# Designing a minibinder for a Fur family transcriptional regulator

The target is a bacterial Fur family transcriptional regulator: MMTTLDDARRCLRDAGLRVTASRVAVYRLLCDAQRPLSHQDTVDALTDQPWNRSTLYRNLIDLADSGLANRTVIGGVARFELVGRDNSCTDHPHFVCTLCGEVTHLDGVLVRVEGHPVPLAVASGTFEAQLRGECDRCAALVSQN

The starting binder is: SESLVQRMKNYLKNNHGKTDDQIDIFFLFLDDDFGLDDDDIVNMVKDPAKYSKLLSKMNDSEAKYLKKYISLLKKFFKQQ

Co-folded model of the target and the binder:
């Protein structure tokens, strides 16, 4: 269901952001998205509009800084989604090697948190997960010594 | 019955294929970004030359965006 213009204005105002047409447009785009969107996805979606790439990027950053959106980096690309989505965006985490820094995208992997007590963000699924550890290559090299 | 502005919005949708979102954002752009009320918007479409000061506040992309929509809406007033 698309977010109404008045709903978007109210959410932006409540978050301390001045209402502008470009912020409303980006906010509503994230509301309607079924997955996290990159900066380029936002540019591609707003083709009838007068705003350049830097304006759209600033709106994405402002939404993240205000707490209305989550920013997740996957393979060097920042992606944005509204806080409070139904956990649809956490089914493809990535693994970052703590020794060599290599990033692996974990296709088909889900991350769930079990146990309590946990912060409400964790319980509600409004969290980001990145897995950090020693990759198989680095672990093998260390074990040889 | 229907306000003039509502008829302008319907014209954009029915005759030029604009979506409700595109129309909403255009009118929001004029209102929230530049402080134009409904009467200002109607008057600007009818006589854009009187609003040249507004254009000087816009960058090139914003001005092109406005001129595109004014161009479409002038056709509405010619059909009246």
């Amino acid at each position: 269901m698309m977010t109404t213009l008045d709903d978007a204005r109210r959410c932006l105002r409540d978050a301390g952001l001045r209402v502008t047409a470009s912020r409303v447009a980006v906010y509503r785009l994230l509301c309607d998205a079924q997955r996290p969107l990159s900066h380029q996805d936002t540019v591609d979606a707003l083709t009838d509009q007068p705003w350049n790439r830097s304006t759209l990027y600033r709106n994405l950053i402002d939404l993240a800084d205000s707490g209305l959106a989550n920013r997740t980096v996957i393979g060097g690309v920042a992606r944005f989604e509204l806080v409070g989505r139904d956990n649809s965006c956490t089914d493809h985490p990535h693994f970052v090697c703590t020794l060599c820094g290599e990033v692996t995208h974990l296709d088909g992997v889900l991350v769930r948190v079990e146990g309590h007590p946990v912060p409400l963000a964790v319980a509600s699924g409004t969290f980001e997960a990145q897995l950090r550890g020693e990759c198989d290559r680095c672990a093998a090299l260390v074990s040889q010594n | 019955s229907e306000s003039l502005v509502q008829r302008m919005k319907n014209y954009l949708k029915n005759n030029h294929g604009k979506t409700d979102d595109q129309i909403d954002i255009f009118f929001l752009f004029l209102d929230d970004d530049f402080g134009l009320d409904d009467d200002d918007i109607v008057n600007m479409v009818k006589d854009p030359a009187k609003y040249s000061k507004l254009l000087s506040k816009m960058n090139d992309s914003e001005a092109k965006y406005l001129k595109k929509y004014i161009s479409l809406l002038k056709k509405f007033f010619k059909q009246q």

None of these binders has been made or tested, and every structure and outcome is a computed prediction.

## p.Asp31Glu + p.Glu62Asn + p.Tyr69Phe

Does this candidate bind more strongly or more weakly than the starting design, our baseline? Far more weakly, the prediction says. In the baseline, Asp31 on binder helix 2 forms a salt bridge with target Arg9. On helix 5, Glu62 rests against target Pro50 and Tyr69 hydrogen-bonds to target Asp48. Phenylalanine lacks the hydroxyl for that bond, but the candidate has no reliable bound structure, and no single replacement can be blamed.

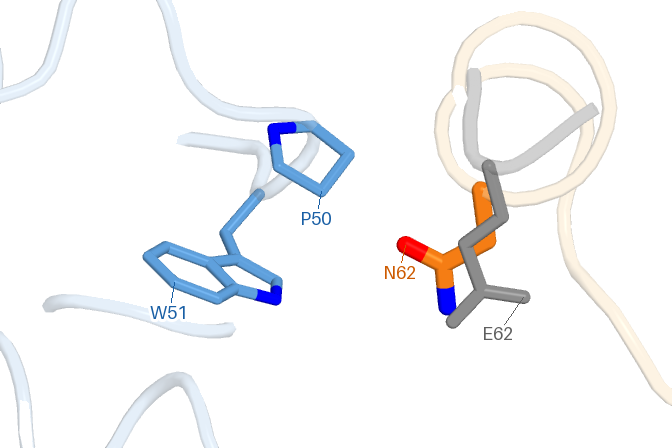
Binder p.Glu62Asn near target Pro50 and Trp51, with the old side chain gray, the new one orange and target residues blue. In every panel, a dashed line is a polar contact in that particular model; the text follows the consensus of the predictions, so the two can differ.

## p.Leu28Ile + p.Tyr65Gln

Would you expect these replacements to loosen the binder's hold? Yes, the predicted hold loosens sharply. Binder Leu28 sits against target Ala21 and Val24, while Tyr65 touches target Gln49 and Pro50 and hydrogen-bonds to the former. Altered branching or the missing ring could spoil the fit, though the candidate's placement is too uncertain to tell.

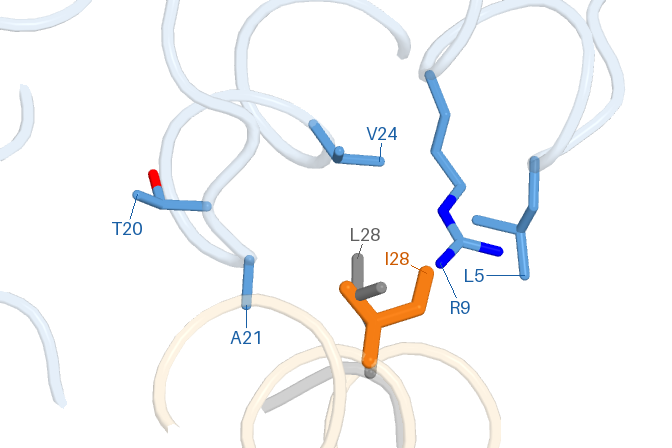
Binder p.Leu28Ile near target Ala21 and Val24.

## p.Gln22Ser

Before it goes on an order sheet, does p.Gln22Ser hurt binding? Yes, predicted binding suffers. Gln22, early in binder helix 2, leans on target Asp48, and serine appears too short to keep a steady contact. The binder also loses the salt bridge from its Asp24 to target Arg28.

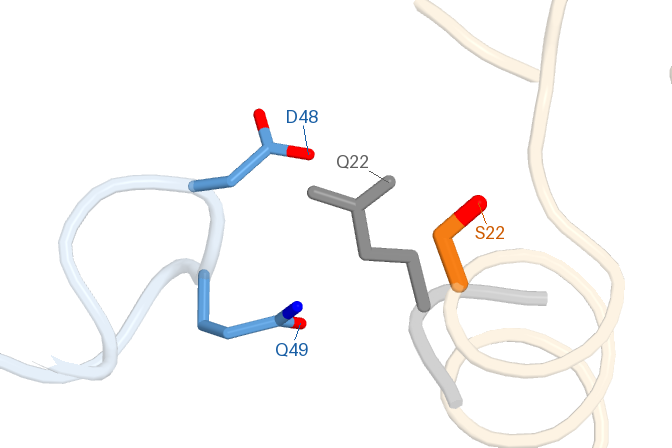
Binder p.Gln22Ser near target Asp48 and Gln49.

## p.Lys68Glu + p.Tyr69His

Is the right word here stronger or weaker? Weaker, as modelled. Binder Lys68 and Tyr69 both engage target Asp48, through a salt bridge and a hydrogen bond respectively. Neither new residue holds on to the target. Glutamate's negative charge is probably unwelcome near an aspartate, and histidine has less reach than tyrosine.

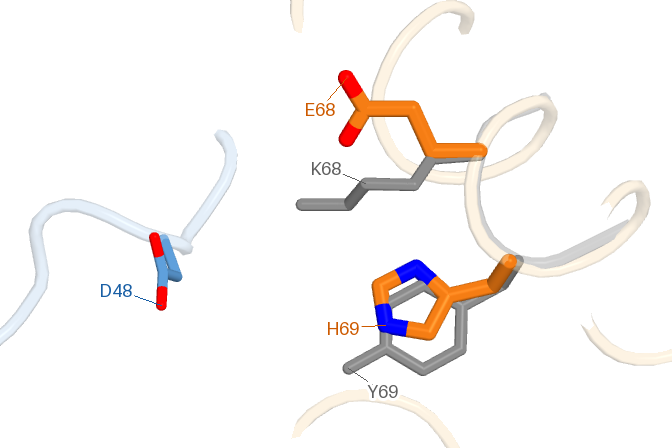
Binder p.Lys68Glu + p.Tyr69His near target Asp48.

## p.Phe29Leu + p.Asp31Glu

Should this pair loosen the hold? No, it is predicted to tighten it. Binder Phe29 only grazes target Ala21 and Pro50, whereas Leu29 settles against Ala21, and Glu31 preserves the salt bridge to target Arg9. Elsewhere, binder Gln22 and Glu62 gain hydrogen bonds to target Asp48 and Trp51, respectively. The smaller leucine may let the helix seat better, but the two effects cannot be separated. Both replacements enter the baseline.

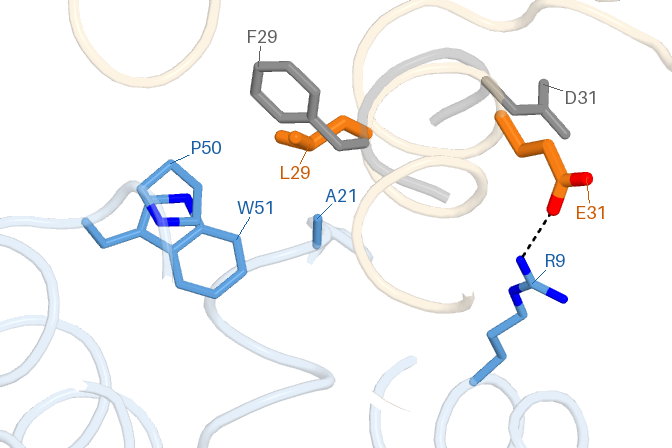
Binder p.Phe29Leu + p.Asp31Glu near target Arg9, Ala21 and Pro50.

## p.Asp21Tyr + p.Asp33Ser

Does this combination hurt binding? Yes, predicted binding suffers badly. At one end of binder helix 2, Tyr21 gives up a salt bridge to target Arg28, but touches target Met2 and Arg28 and hydrogen-bonds to target Asp32 and the Arg28 backbone. At the other, Ser33 loses the aspartate's contact with target Thr20 and its hydrogen bond to the Ala21 backbone. The new contacts apparently cannot make up for the lost ones.

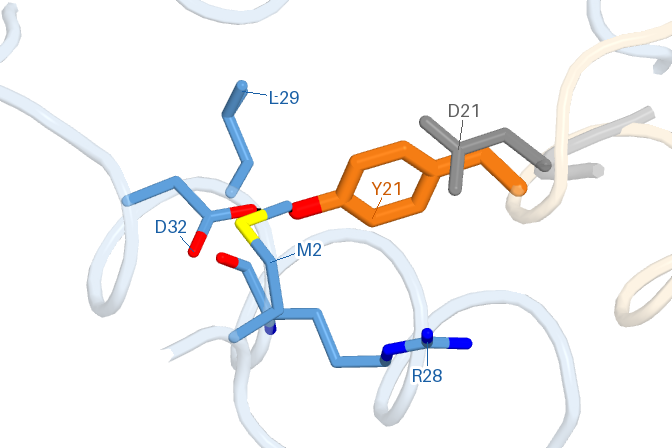
Binder p.Asp21Tyr near target Met2, Arg28 and Asp32.

## p.Leu28Asp + p.Leu29Ile

Stronger or weaker with these two? Much weaker, by prediction. Binder Leu28 covers target Leu5, Ala21 and Val24, and Leu29 also meets Ala21. No dependable complex emerges for the candidate. Burying a charge against this nonpolar patch is a plausible cost, although isoleucine may contribute too.

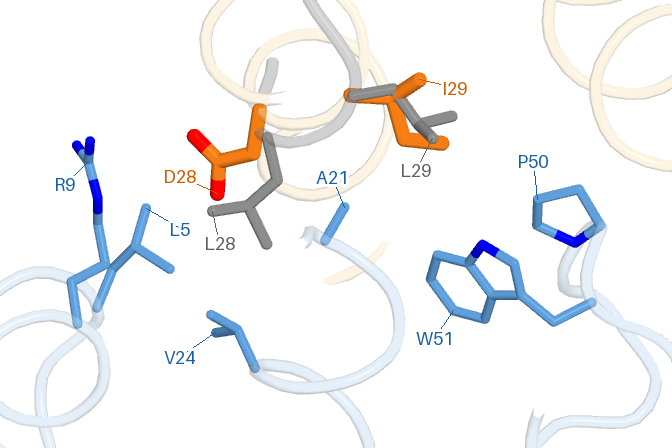
Binder p.Leu28Asp + p.Leu29Ile near target Leu5, Ala21 and Val24.

## p.Ile25Met + p.Ser61Asn

Would you expect a looser hold from this candidate? Yes, the computed hold is far looser. Binder Ile25 fits against target Gln49, Pro50 and Trp51, and Ser61 hydrogen-bonds to the Pro50 backbone. Both new side chains are longer and might crowd this target loop, but there is no trustworthy bound structure to check.

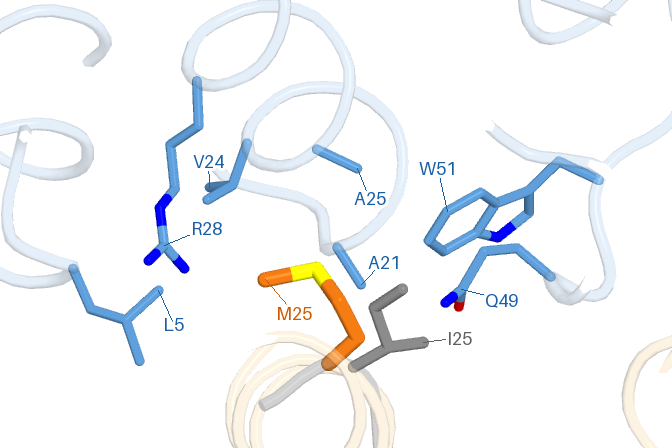
Binder p.Ile25Met near target Gln49 and Trp51.

## p.Asp24Tyr + p.Leu28Met + p.Asp32Tyr

Do these three replacements harm binding? Yes, heavily, according to the prediction. Binder Tyr24 trades a salt bridge with target Arg28 for a hydrogen bond to target Asp6. Met28 keeps target Ala21 and Val24 but exchanges Leu5 for Arg9, and Tyr32 turns a salt bridge with Arg9 into a hydrogen bond. Binder Glu62 also lets go of target Pro50 and Trp51, so the added bulk may shift the whole binder.

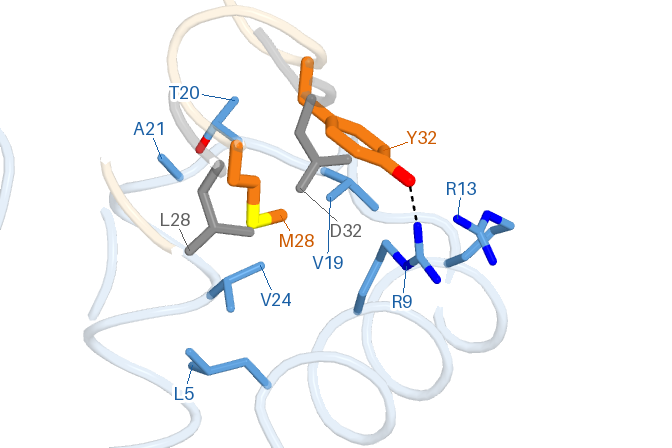
Binder p.Leu28Met + p.Asp32Tyr near target Arg9, Val19, Ala21 and Val24.

## p.Gln22Glu + p.Ile25Met + p.Tyr65Phe

Which word fits this candidate's binding, stronger or weaker? Weaker, and by a wide predicted margin. Binder Gln22 hydrogen-bonds to target Asp48, which glutamate would tend to repel. Phenylalanine cannot make binder Tyr65's hydrogen bond to target Gln49, and methionine changes the shape offered to target Trp51. With the binder's position unresolved, these remain possible causes.

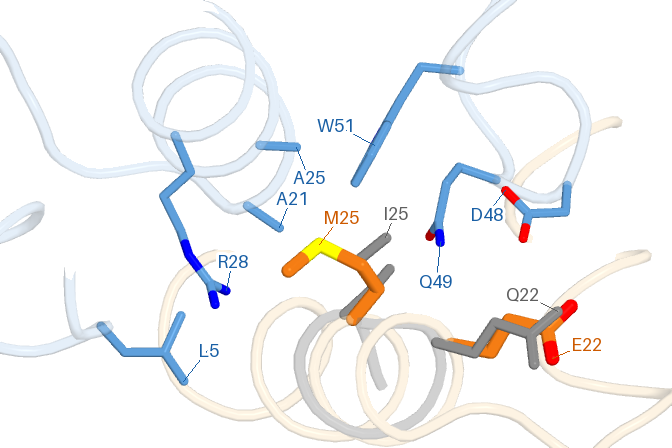
Binder p.Ile25Met + p.Gln22Glu near target Asp48, Gln49 and Trp51.

## p.Leu28Phe + p.Ser61Gly

Does this pair loosen the grip? Yes, greatly, in the prediction, which finds no convincing way to seat the binder. A ring may be too large for the spot binder Leu28 occupies against target Leu5, Ala21 and Val24. Glycine removes the Ser61 side chain beside target Pro50 and could also destabilize binder helix 5.

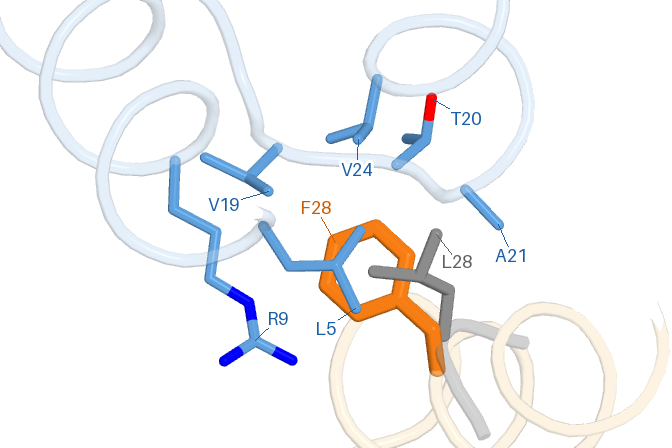
Binder p.Leu28Phe near target Leu5, Ala21 and Val24.

## p.Asp32Val

Before anyone orders p.Asp32Val, does it hurt binding? No, it is predicted to help. Binder Asp32 forms a salt bridge with target Arg9 and touches Val19. Valine gives up the bridge but nestles among target Leu5, Val19, Thr20 and Ala21, suggesting that this largely nonpolar site prefers a compact hydrophobic group to a charge. Farther away, binder Lys18 gains a salt bridge to target Asp48, and Gln22 moves its hydrogen bond to target Thr47. Val32 joins the baseline.

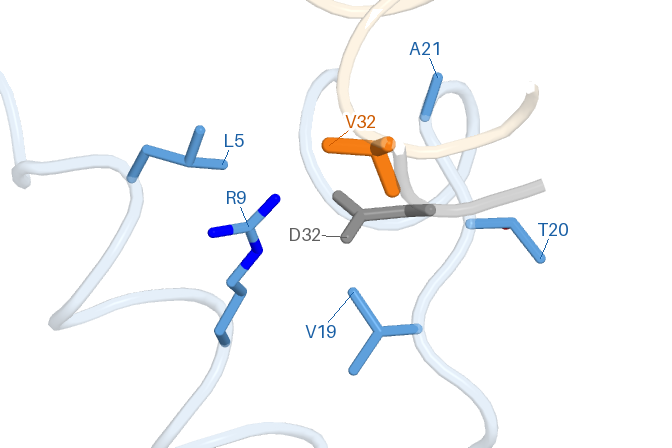
Binder p.Asp32Val near target Leu5, Val19, Thr20 and Ala21.

## p.Asp21Ser + p.Asp24Glu + p.Leu28Thr

Is binding stronger or weaker with this trio? Stronger, as computed. Binder Asp21 and Asp24 have no steady partners in the current baseline. Ser21 just brushes target Met2, and Glu24 brushes Met2 and Arg28. The smaller Thr28 keeps target Ala21 and Val24 while losing Leu5, and binder Glu62 regains contact with target Pro50. These modest shifts do not clearly explain the gain. All three replacements carry forward.

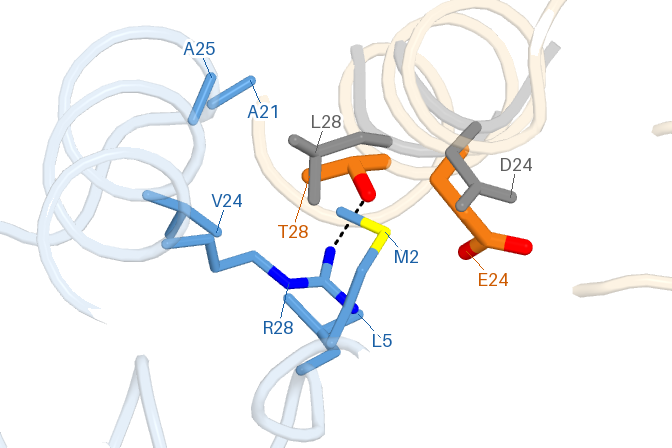
Binder p.Leu28Thr + p.Asp24Glu near target Met2, Ala21, Val24 and Arg28.

## p.Asp33Ser

Would you expect p.Asp33Ser by itself to loosen the hold? Yes, the modelled hold loosens drastically. Binder Asp33 hydrogen-bonds to the backbone of target Ala21, which serine hardly reaches. Ala21 lies at the start of a helix, where exposed backbone NH groups typically welcome a carboxylate. Losing this bond may also account for much of the earlier drop with p.Asp21Tyr + p.Asp33Ser.

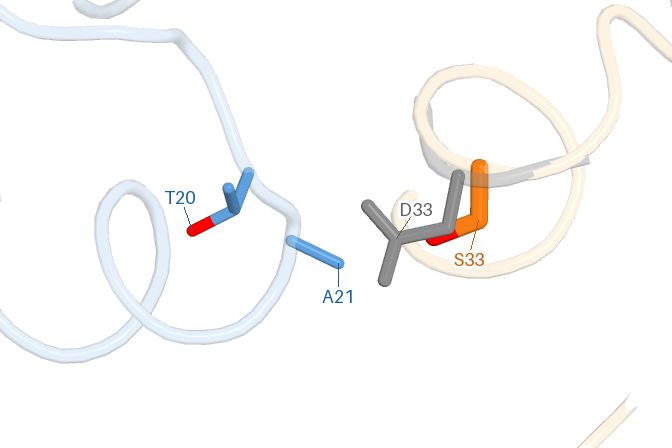
Binder p.Asp33Ser near target Thr20 and Ala21.

## p.Glu24Leu

Does p.Glu24Leu hurt binding? Yes, predicted binding falls steeply. Binder Glu24 only skims target Met2 and Arg28, while leucine actually rests against Arg28, so the contacts alone do not explain the loss. An acidic side chain may suit the arginine's positive surroundings even without a steady salt bridge.

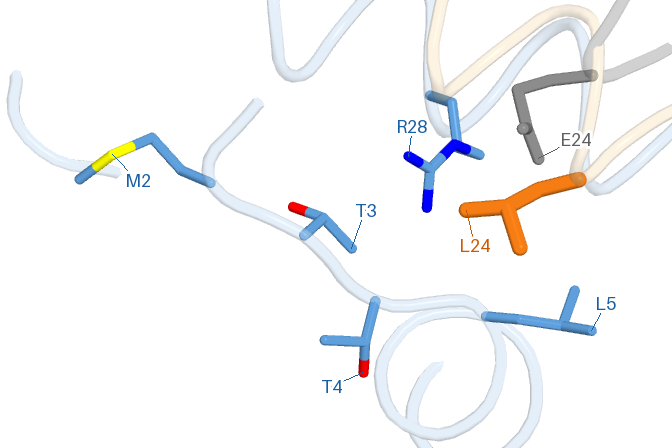
Binder p.Glu24Leu near target Met2 and Arg28.

## p.Glu62Lys + p.Tyr65Asn

Stronger or weaker for this helix 5 pair? Far weaker, the calculation indicates. Binder Glu62 touches target Pro50, and Tyr65 lies across target Asp48, Gln49 and Pro50. Asparagine is probably too small to cover that stretch, but the charge reversal could matter too, and the candidate's binding position is uncertain.

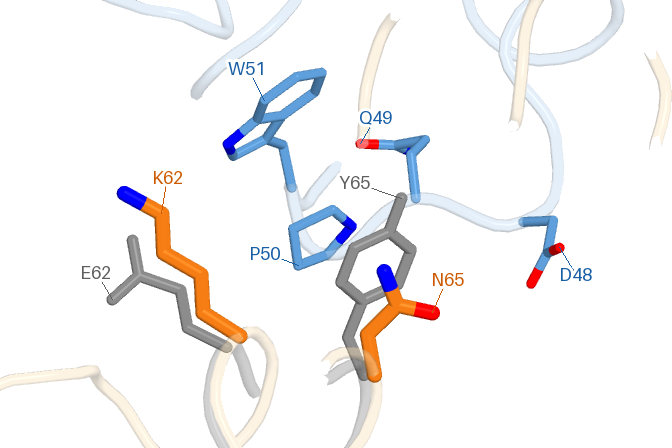
Binder p.Tyr65Asn + p.Glu62Lys, laid onto the baseline's pose, near target Asp48, Gln49 and Pro50.

## p.Ser21Gly + p.Leu29Tyr + p.Asp33Glu

Will these replacements loosen the hold? Yes, a large loosening is predicted. Binder Gly21 has no steady contact, but Tyr29 still meets target Ala21 and Glu33 keeps the backbone hydrogen bond. Meanwhile, binder Thr28 slips from target Ala21 and Val24 to Leu5, and Gln22 loses its bond to target Thr47. The two larger side chains may push helix 2 out of place.

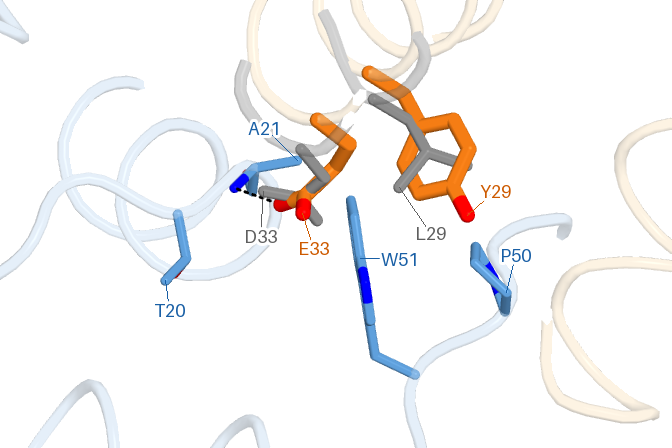
Binder p.Asp33Glu + p.Leu29Tyr near target Thr20, Ala21 and Pro50.

## p.Leu29Met + p.Glu31Tyr + p.Tyr69Trp

Before this one is ordered, does it harm binding? Yes, it is expected to. Binder Met29 keeps the contact with target Ala21, while Tyr31 exchanges the salt bridge to target Arg9 for contact with Leu5. Trp69 still touches target Asp48 but loses the hydrogen bond. Any of the three could contribute.

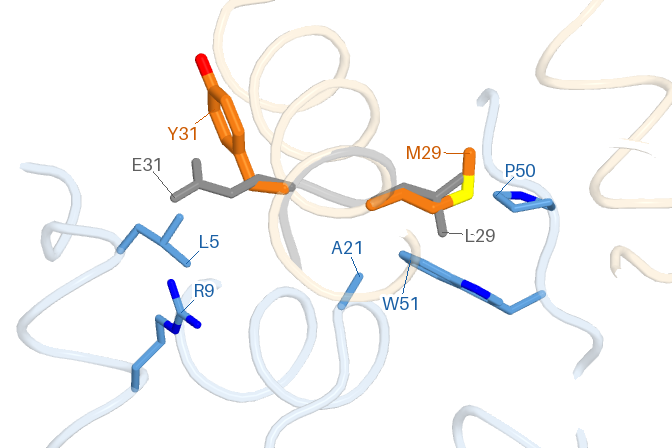
Binder p.Leu29Met + p.Glu31Tyr near target Leu5, Arg9 and Ala21.

## p.Glu31Ser

Pick the word for p.Glu31Ser: stronger or weaker? Neither; predicted binding is about equal. Binder Glu31's salt bridge to target Arg9 disappears, and serine makes only glancing contact with target Leu5. The bridge therefore seems dispensable here, perhaps because water competes for both charges. The baseline keeps Glu31.

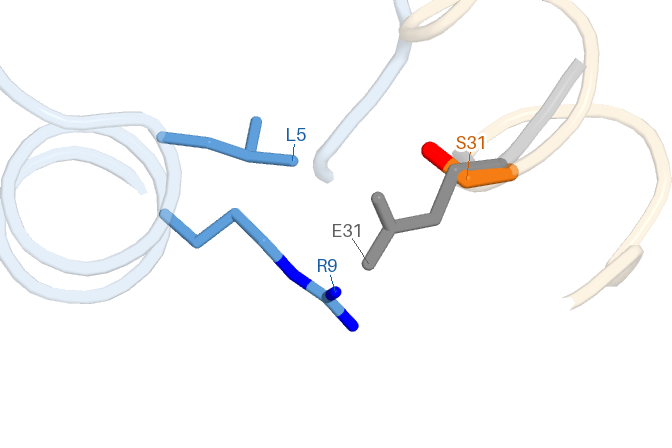
Binder p.Glu31Ser near target Leu5 and Arg9.

## The resulting binder

The best design carries p.Asp21Ser + p.Asp24Glu + p.Leu28Thr + p.Phe29Leu + p.Asp31Glu + p.Asp32Val, all in helix 2. It is predicted to bind far better than the starting design, with a confidently modelled interface.

Its sequence is: SESLVQRMKNYLKNNHGKTDSQIEIFFTLLEVDFGLDDDDIVNMVKDPAKYSKLLSKMNDSEAKYLKKYISLLKKFFKQQ

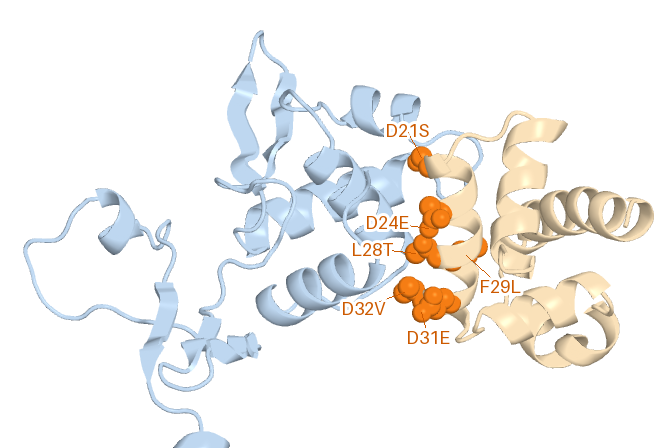
The final complex, with the target pale blue, the binder pale orange and side chains that differ from the start as orange spheres.

## What this target wants

Around target Leu5, Val19, Ala21 and Val24, the predictions favor compact side chains on binder helix 2: Thr28, Leu29 and Val32. Only valine's benefit is shown in isolation. Next door, they favor Asp33 bonding to the target's Ala21 backbone, and glutamate over leucine at binder position 24, near target Arg28. Binder position 31 accepts either glutamate or serine.

Along the target loop from Thr47 to Trp51, they favor Gln22 reaching Thr47 and Asp48, with binder Lys18, Lys68 and Tyr69 offering Asp48 positive charges and a hydrogen-bond donor. Binder Ile25 and Tyr65 provide broad packing against the loop, while Ser61 and Glu62 meet Pro50. Apart from Gln22, the support for these residues comes from modelled contacts and combined replacements.

The predictions argue against shortening binder Gln22 or Asp33 to serine. More tentatively, they discourage acids facing target Asp48, a charge at binder position 28, aromatic rings at positions 28, 29 and 32, and loss of the Tyr65 ring.